Nanobody recognition of a Shewanella Fis family protein

A helical surface that mixes hydrocarbon with polar groups poses a problem of selective burial: a binder must cover the nonpolar side chains without stranding the polar ones away from water. The site considered here, on a putative Fis family transcriptional regulator from Shewanella, was such a surface. All structures and outcomes below were predicted by computer, and none was measured.

Target sequence, possibly one domain of the protein: MKKSDKKIEHNIREALTQVCETALENVEGFEWLTHRVHYGNVAGSIQITCVFGSSSELSSAKSAQHDEYLYQLIKLALSSIDIDIKDIKRHVSFECEDPYTKSKRTLCDVSDLA

Starting nanobody: QVQLQESGGGLVQAGGSLRLSCAASRSLLLGWVMNWYRQPPGMQRELVATIDYNGRTDYADSVKGRFTISRDRARNTVYLQMNSLKPEDTGVYYCNAEELVPPNGGPQDYWGQGTQVTVSS

Predicted complex (target, then binder):
């Protein structure tokens, strides 16, 4: 991994940790997020997955337009580290925990970053 | 709703220092910009200093090098350290919180009540 890739990795992790902390305070049902990225094309390849505790909580969040809120929050966070995303909705997905495999997470997890 | 409370103003001799505090009623991190404004006697309110959620700062030219904005995230408090004060720095200082990505709508500002700073010669 190049020295510049390690700096970009650190900045992404810090920005998305702030997203996660903010979402935990403001978005009922939000639990954690993960991301993936290819360093050859950061702005084109970054993918963020926001995970909710249940399908009903995700549906409620969408009804309150908290999906739009999360899109803009992530876009702002990435822009602050000079990663400008043209169509943020192509880079963010929403999932819910399967009750059988649910993890007890209370903090952000950015483990997909190599 | 966000409530902001300024403190630390007062009377100080020219060349002296003061530290202003702005306590917020809740955590203001990602998506928030914190500002200090001042209103000199008989003049319009003017921007003095800015700090964003990443700690990036900016200053009015008239205070650059003398004033420092900073933040204590644990206490939800923003500070303005004012050194080498001049009579021209006299005025009411206001804390302002700017929400750039509100959960339910467009941009919104919140203001404190202000704290008086008087710099005597």
């Amino acid at each position: 991994m190049k020295k510049s890739d390690k700096k970009i990795e650190h900045n992404i992790r810090e920005a998305l940790t702030q997203v996660c902390e903010t979402a935990l305070e403001n978005v009922e049902g939000f639990e954690w997020l993960t991301h993936r990225v290819h360093y050859g094309n950061v702005a084109g390849s970054i993918q963020i997955t926001c995970v909710f505790g249940s399908s009903s909580e995700l549906s409620s969040a969408k009804s309150a337009q908290h999906d739009e809120y999360l899109y803009q929050l992530i876009k702002l966070a990435l822009s602050s580290i000079d990663i400008d995303i043209k169509d943020i909705k192509r880079h963010v997905s929403f999932e819910c925990e399967d009750p059988y495999t649910k993890s007890k997470r209370t903090l952000c997890d950015v483990s997909d970053l190599a | 709703q966000v409530q902001l409370q300024e403190s630390g103003g007062g009377l100080v001799q020219a060349g002296g220092s003061l530290r202003l505090s702005c306590a917020a009623s809740r955590s203001l991190l990602l998506g928030w910009v914190m500002n200090w404004y001042r209103q000199p006697p008989g003049m319009q309110r003017e921007l003095v200093a800015t700090i964003d959620y990443n700690g990036r700062t900016d200053y009015a030219d008239s205070v650059k090098g003398r004033f420092t904005i900073s933040r204590d995230r644990a206490r939800n408090t923003v500070y303005l350290q004012m050194n080498s004060l001049k009579p021209e720095d006299t005025g009411v200082y206001y804390c302002n919180a700017e929400e750039l990505v509100p959960p339910n709508g467009g941009p919104q500002d919140y203001w404190g009540q202000g704290t008086q700073v008087t710099v005597s010669s």

Residues are numbered sequentially along each chain, not by an antibody convention. In the starting model, binder L30 in CDR1 lay against target Q18, V19, L73 and A77. Binder Y53 in CDR2 rested on target L76 and S80 and formed a hydrogen bond with the L76 backbone. In CDR3, V101 met target Y69 and Q72, and P103 also touched Y69. Each round altered the running best, initially this nanobody.

Round 1. P102I was computed to be strongly unfavorable. The CDR3 proline had only grazed target Y69, yet with isoleucine no reliable complex could be modelled. Proline restricts the backbone, so it may have served to position its contacting neighbors, V101 and P103.

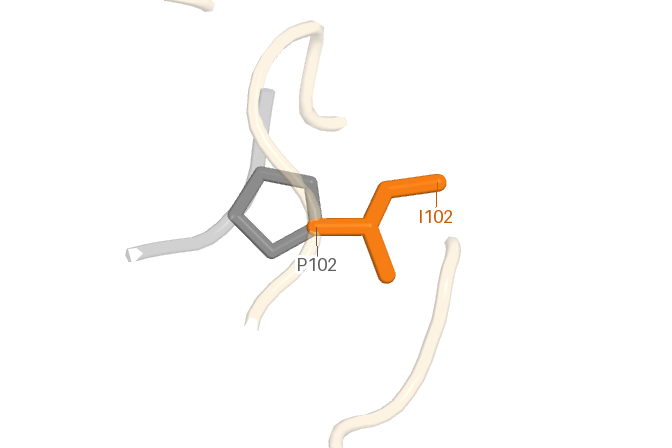
P102I laid onto the earlier pose, with no target residue near enough to draw; close-ups show old side chains in gray, new ones in orange and target residues in blue. Here and below, any dashes link polar atoms that lie close in one sampled model; the discussion ignores those that don't recur across predictions.

Round 2. With L30A, predicted binding was much weaker. Leucine had reached across target Q18, V19, L73 and A77, whereas the alanine variant had no dependable pose. A methyl group was probably too small to cover this largely nonpolar patch.

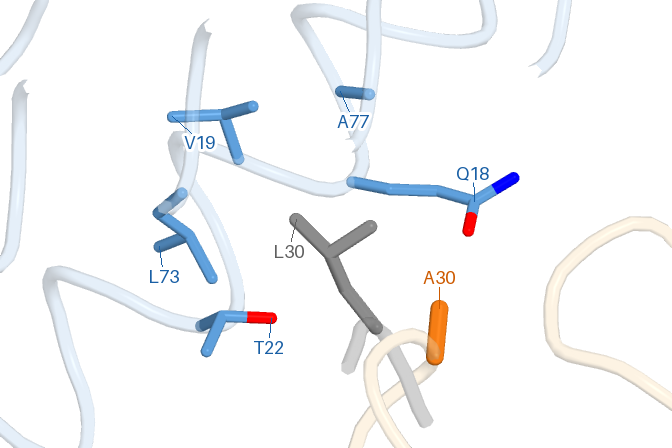
L30A on the earlier pose, with target Q18, V19, T22, L73 and A77.

Round 3. R56N left predicted binding essentially unchanged. Neither arginine nor asparagine made a lasting target contact from this CDR2 position, consistent with a charge that mattered little. The starting design remained the running best.

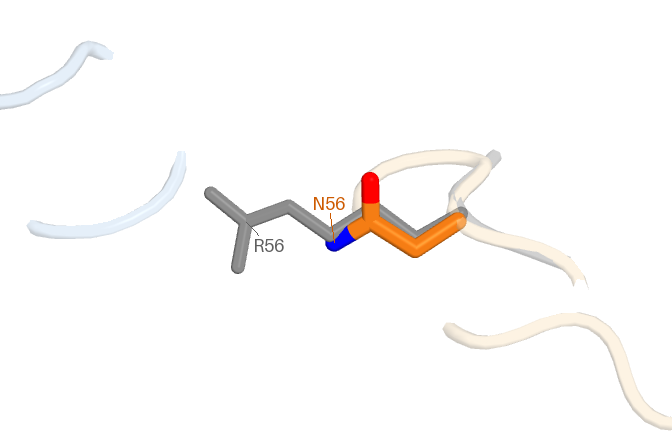
R56N, with the old binder laid onto the new pose and no target residue in range.

Round 4. The predicted effect of L30D with R56Y was strongly negative. No trustworthy pose remained. Aspartate would have put a charge where leucine met target V19, L73 and A77, at a high cost in lost hydration. That was the likelier cause, since R56 had no steady contact to lose, but the substitutions were not separated.

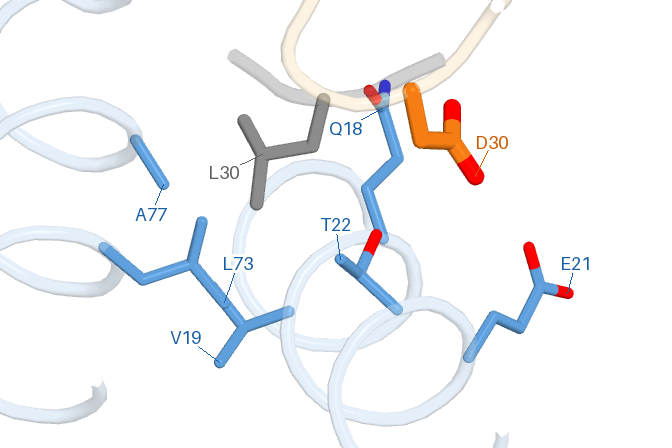
L30D on the earlier pose, with target Q18, V19, E21, T22, L73 and A77.

Round 5. S27G with P102L gave much weaker predicted binding. Binder S27 in CDR1 had only brushed target E25, and P102 only Y69, so lost contacts hardly explained the absence of a reliable pose. The result agreed with a structural role for the proline, although glycine could also have loosened CDR1.

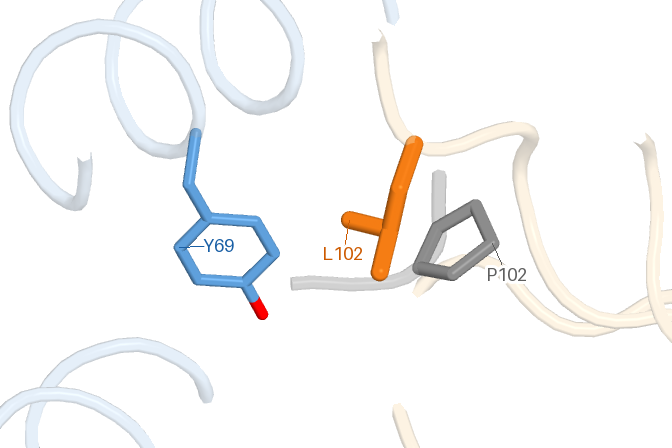
P102L on the earlier pose, beside target Y69.

Round 6. L30F with E98K was computed to be favorable. Phenylalanine kept the leucine's contacts with target Q18, V19, L73 and A77 and extended to L76, while binder V101 gained target L73. Position 98 in CDR3 had no steady contact with either charge. Broader nonpolar coverage by the ring was a plausible explanation, though an indirect contribution from lysine could not be excluded. Both substitutions entered the running best.

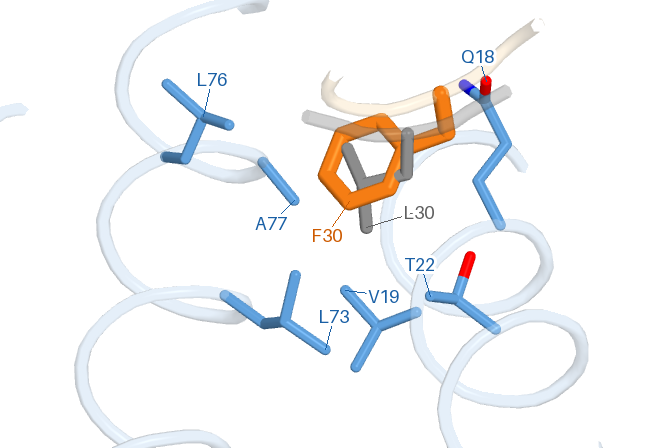
L30F among target Q18, V19, T22, L73, L76 and A77.

Round 7. Predicted binding was stronger with L29G. Neither residue at this CDR1 position held a target contact, and the model lost both a salt bridge from binder R26 to target E25 and the contact of F30 with target L73. The contacts therefore did not explain the gain; glycine may have allowed a less strained loop. It was carried forward.

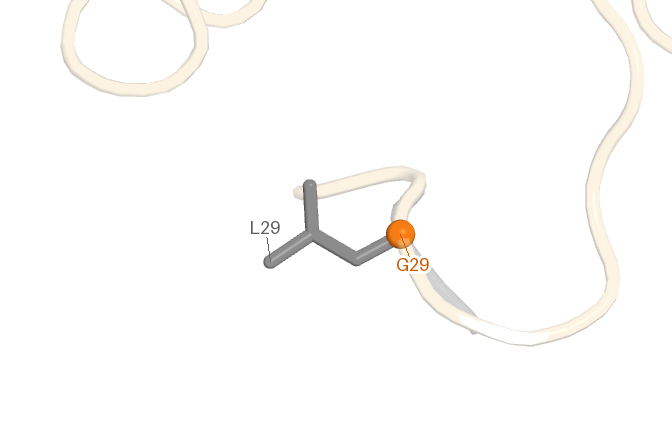
L29G, with no target residue close enough to draw.

Round 8. Y53W had a positive predicted effect. Tryptophan lay on target L76 and S80, as tyrosine had, and binder F30 regained target L73. The larger indole probably covered the exposed leucine more fully and may have helped seat CDR1 alongside. This variant became the running best.

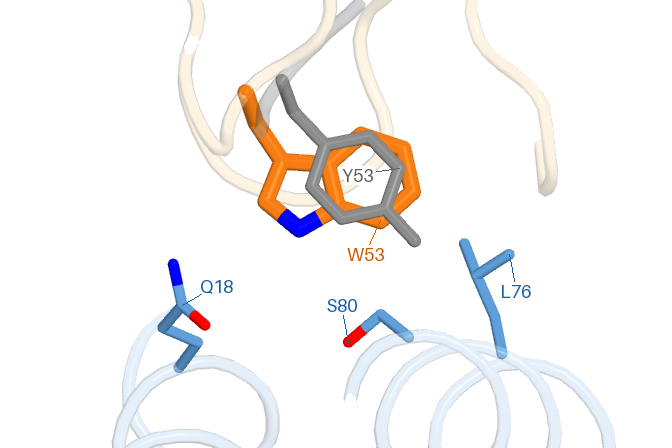
Y53W with target Q18, L76 and S80.

Round 9. F30Y with N104I was computed to be highly unfavorable. F30 had covered target Q18, V19, L73, L76 and A77, while N104 in CDR3 had no steady partner. The variant could not be placed with confidence. A hydroxyl on the nonpolar patch was one possible cause and an altered CDR3 another.

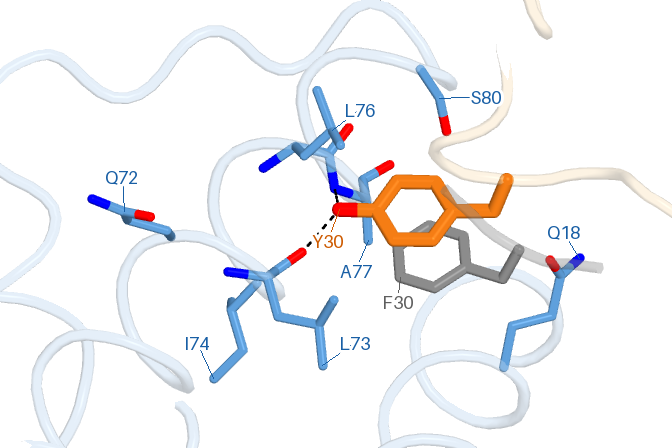
F30Y with target Q18, Q72, L73, I74, L76, A77 and S80.

Round 10. F30Y alone weakened predicted binding. Tyrosine kept the phenylalanine's contacts, added target T22 and formed hydrogen bonds with the backbone of target L73 and A77. These additions apparently failed to repay the cost of removing a hydroxyl from water, perhaps because helical backbone groups already have partners. The loss was milder than in round 9, suggesting that N104I had contributed there. F30 stayed.

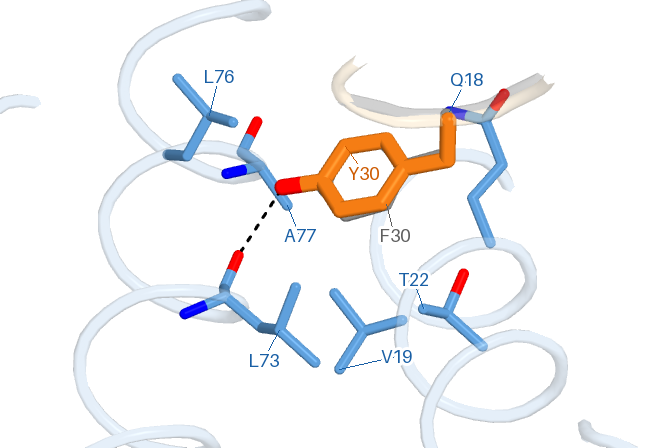
F30Y among target Q18, V19, T22, L73, L76 and A77.

Round 11. For F30H, the predicted effect was sharply negative. The phenyl ring's packing around target V19, L73 and L76 gave way to an uncertain pose. Histidine is also aromatic, but it is smaller and carries polar nitrogens, so a flat ring alone seemed insufficient.

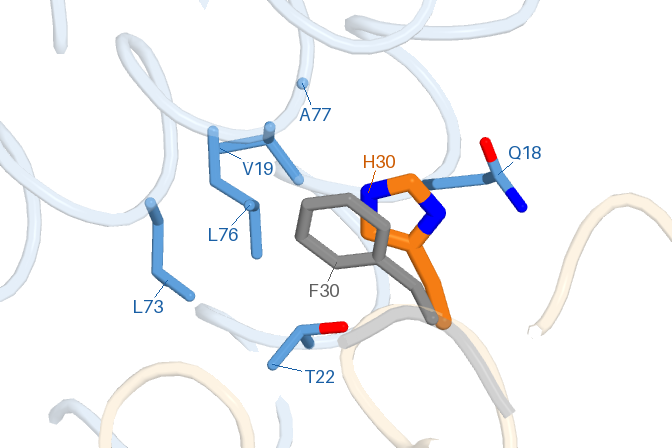
F30H on the earlier pose, with target Q18, V19, T22, L73, L76 and A77.

Round 12. V101I with N104I was computed to be about neutral. Isoleucine at 101 met the same target residues as valine, Y69, Q72, L73 and L76, and position 104 still had no steady contact. The extra carbon seemed to find no new surface, and N104I appeared tolerable in this combination. Neither substitution was kept.

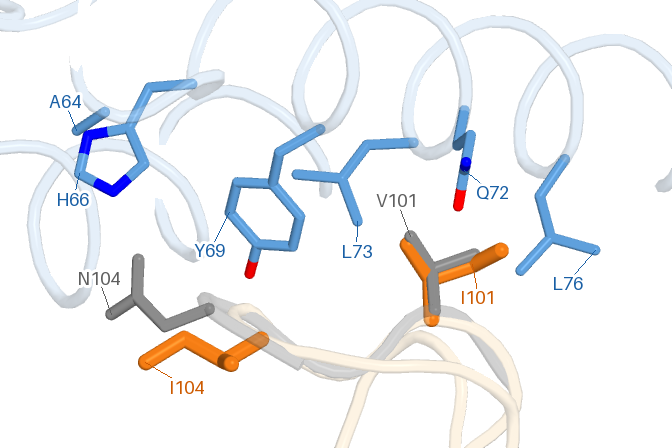
V101I and N104I, with target A64, H66, Y69, Q72, L73 and L76.

Round 13. R56N with P103A made little difference to predicted binding. Binder R56 had by now acquired a hydrogen bond to the backbone of target S80, which asparagine lost. Alanine at 103 preserved the proline's contacts with target N26 and Y69. Unless opposing effects cancelled, neither that bond nor this proline ring was essential. The running best was unchanged.

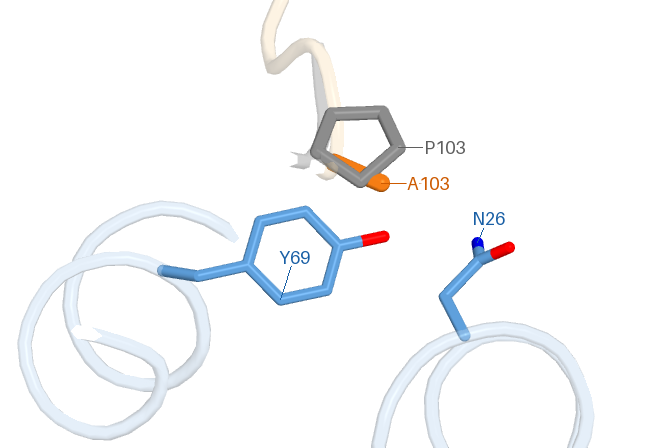
P103A beside target N26 and Y69.

Round 14. Predicted binding was far weaker after F30I with W53F. Both new side chains touched the same target residues as before, but neighboring contacts lapsed: binder L100 left target L76, V101 left L73, and R56 lost its bond to S80. The return of the salt bridge from binder R26 to target E25 did not compensate. Two smaller side chains may have seated the whole interface less snugly, though their separate shares were unknown.

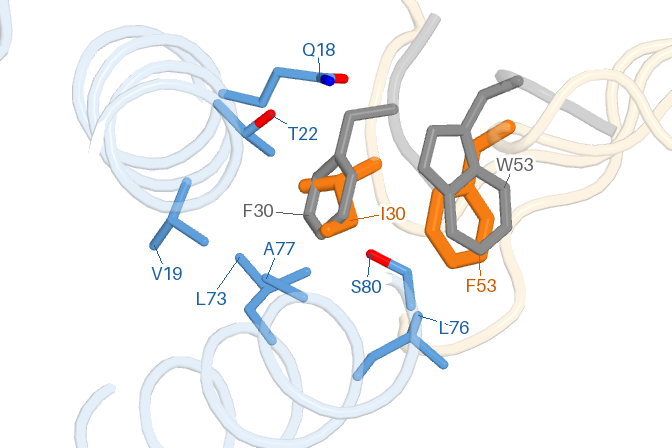
F30I and W53F, with target Q18, V19, T22, L73, L76, A77 and S80.

Round 15. M34V with P103I strengthened predicted binding. Isoleucine retained the proline's contacts with target N26 and Y69 and also reached H66, whereas position 34 in CDR1 had no steady contact before or after. A longer hydrocarbon side chain plausibly made better use of this aromatic edge of the site, although V34 could have acted within the nanobody. Both were adopted into the running best.

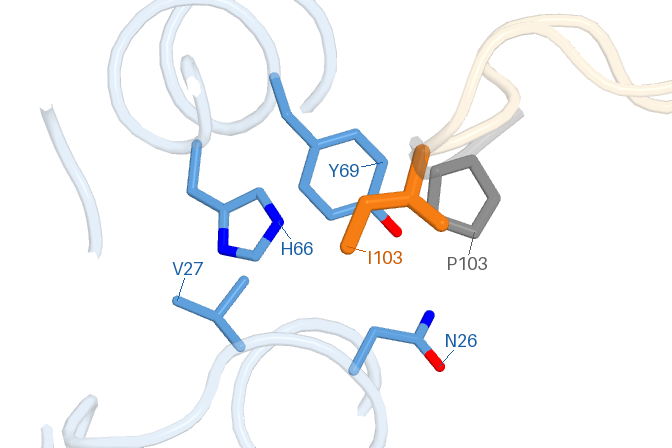
P103I with target N26, V27, H66 and Y69.

Round 16. I103T was computed to be very unfavorable. Threonine still touched target N26 and Y69 but no longer reached H66. It branches like isoleucine yet is shorter and bears a hydroxyl, so both reach and nonpolar character probably mattered. The result supported a role for I103 in the preceding gain, and isoleucine stayed.

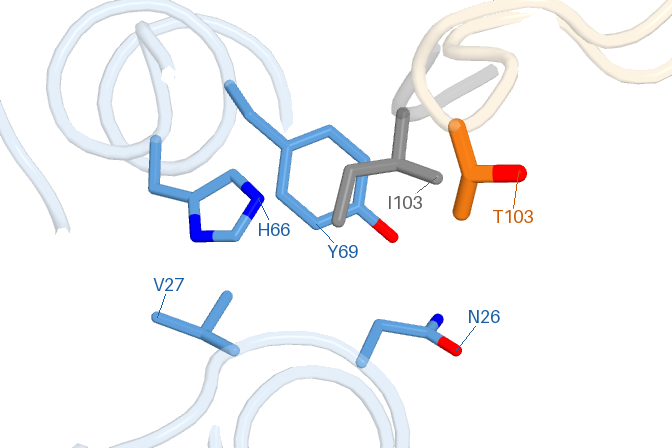
I103T with target N26, V27, H66 and Y69.

Round 17. W53L had a large negative predicted effect. Tryptophan in the running best packed against target L76, and leucine did too, but binder R56 lost its hydrogen bond to the target S80 backbone. That bond had seemed dispensable in round 13, so the loss of the broad indole face was the likelier explanation. Tryptophan was retained.

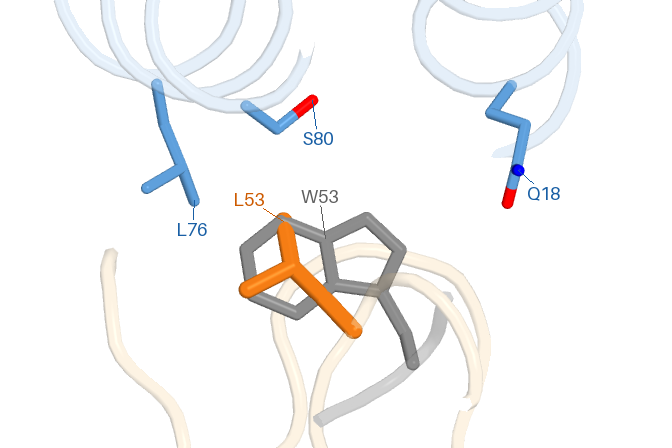
W53L with target Q18, L76 and S80.

The best design overall came from round 15 and carried L29G, L30F, M34V, Y53W, E98K and P103I. Its modelled interface was confident, and its predicted binding was far stronger than that of the starting nanobody.

Final nanobody: QVQLQESGGGLVQAGGSLRLSCAASRSLGFGWVVNWYRQPPGMQRELVATIDWNGRTDYADSVKGRFTISRDRARNTVYLQMNSLKPEDTGVYYCNAKELVPINGGPQDYWGQGTQVTVSS

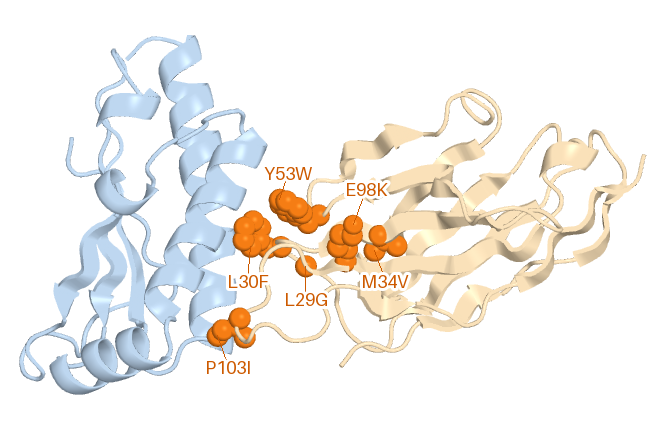
The final complex, with the target in pale blue, the binder in pale orange and side chains that differ from the start as orange spheres.

The predictions favored broad nonpolar coverage from all three binder loops. Position 30 did best with phenylalanine, spanning target Q18, V19, L73, L76 and A77. Position 53 favored the large ring system of tryptophan on target L76, which binder L100 also touched. Valine sufficed at 101 against target Y69, Q72, L73 and L76, and position 103 favored isoleucine, long enough to reach target H66 as well as N26 and Y69. Glycine at 29 helped without a direct contact, while K98 and V34 were never assessed alone.

The predictions argued against small, polar or charged residues at 30, a smaller side chain at 53, threonine at 103 and replacement of P102. Added hydrogen bonds and salt bridges were poor guides to predicted binding, which appeared to depend more on how well nonpolar side chains fitted the helical surface.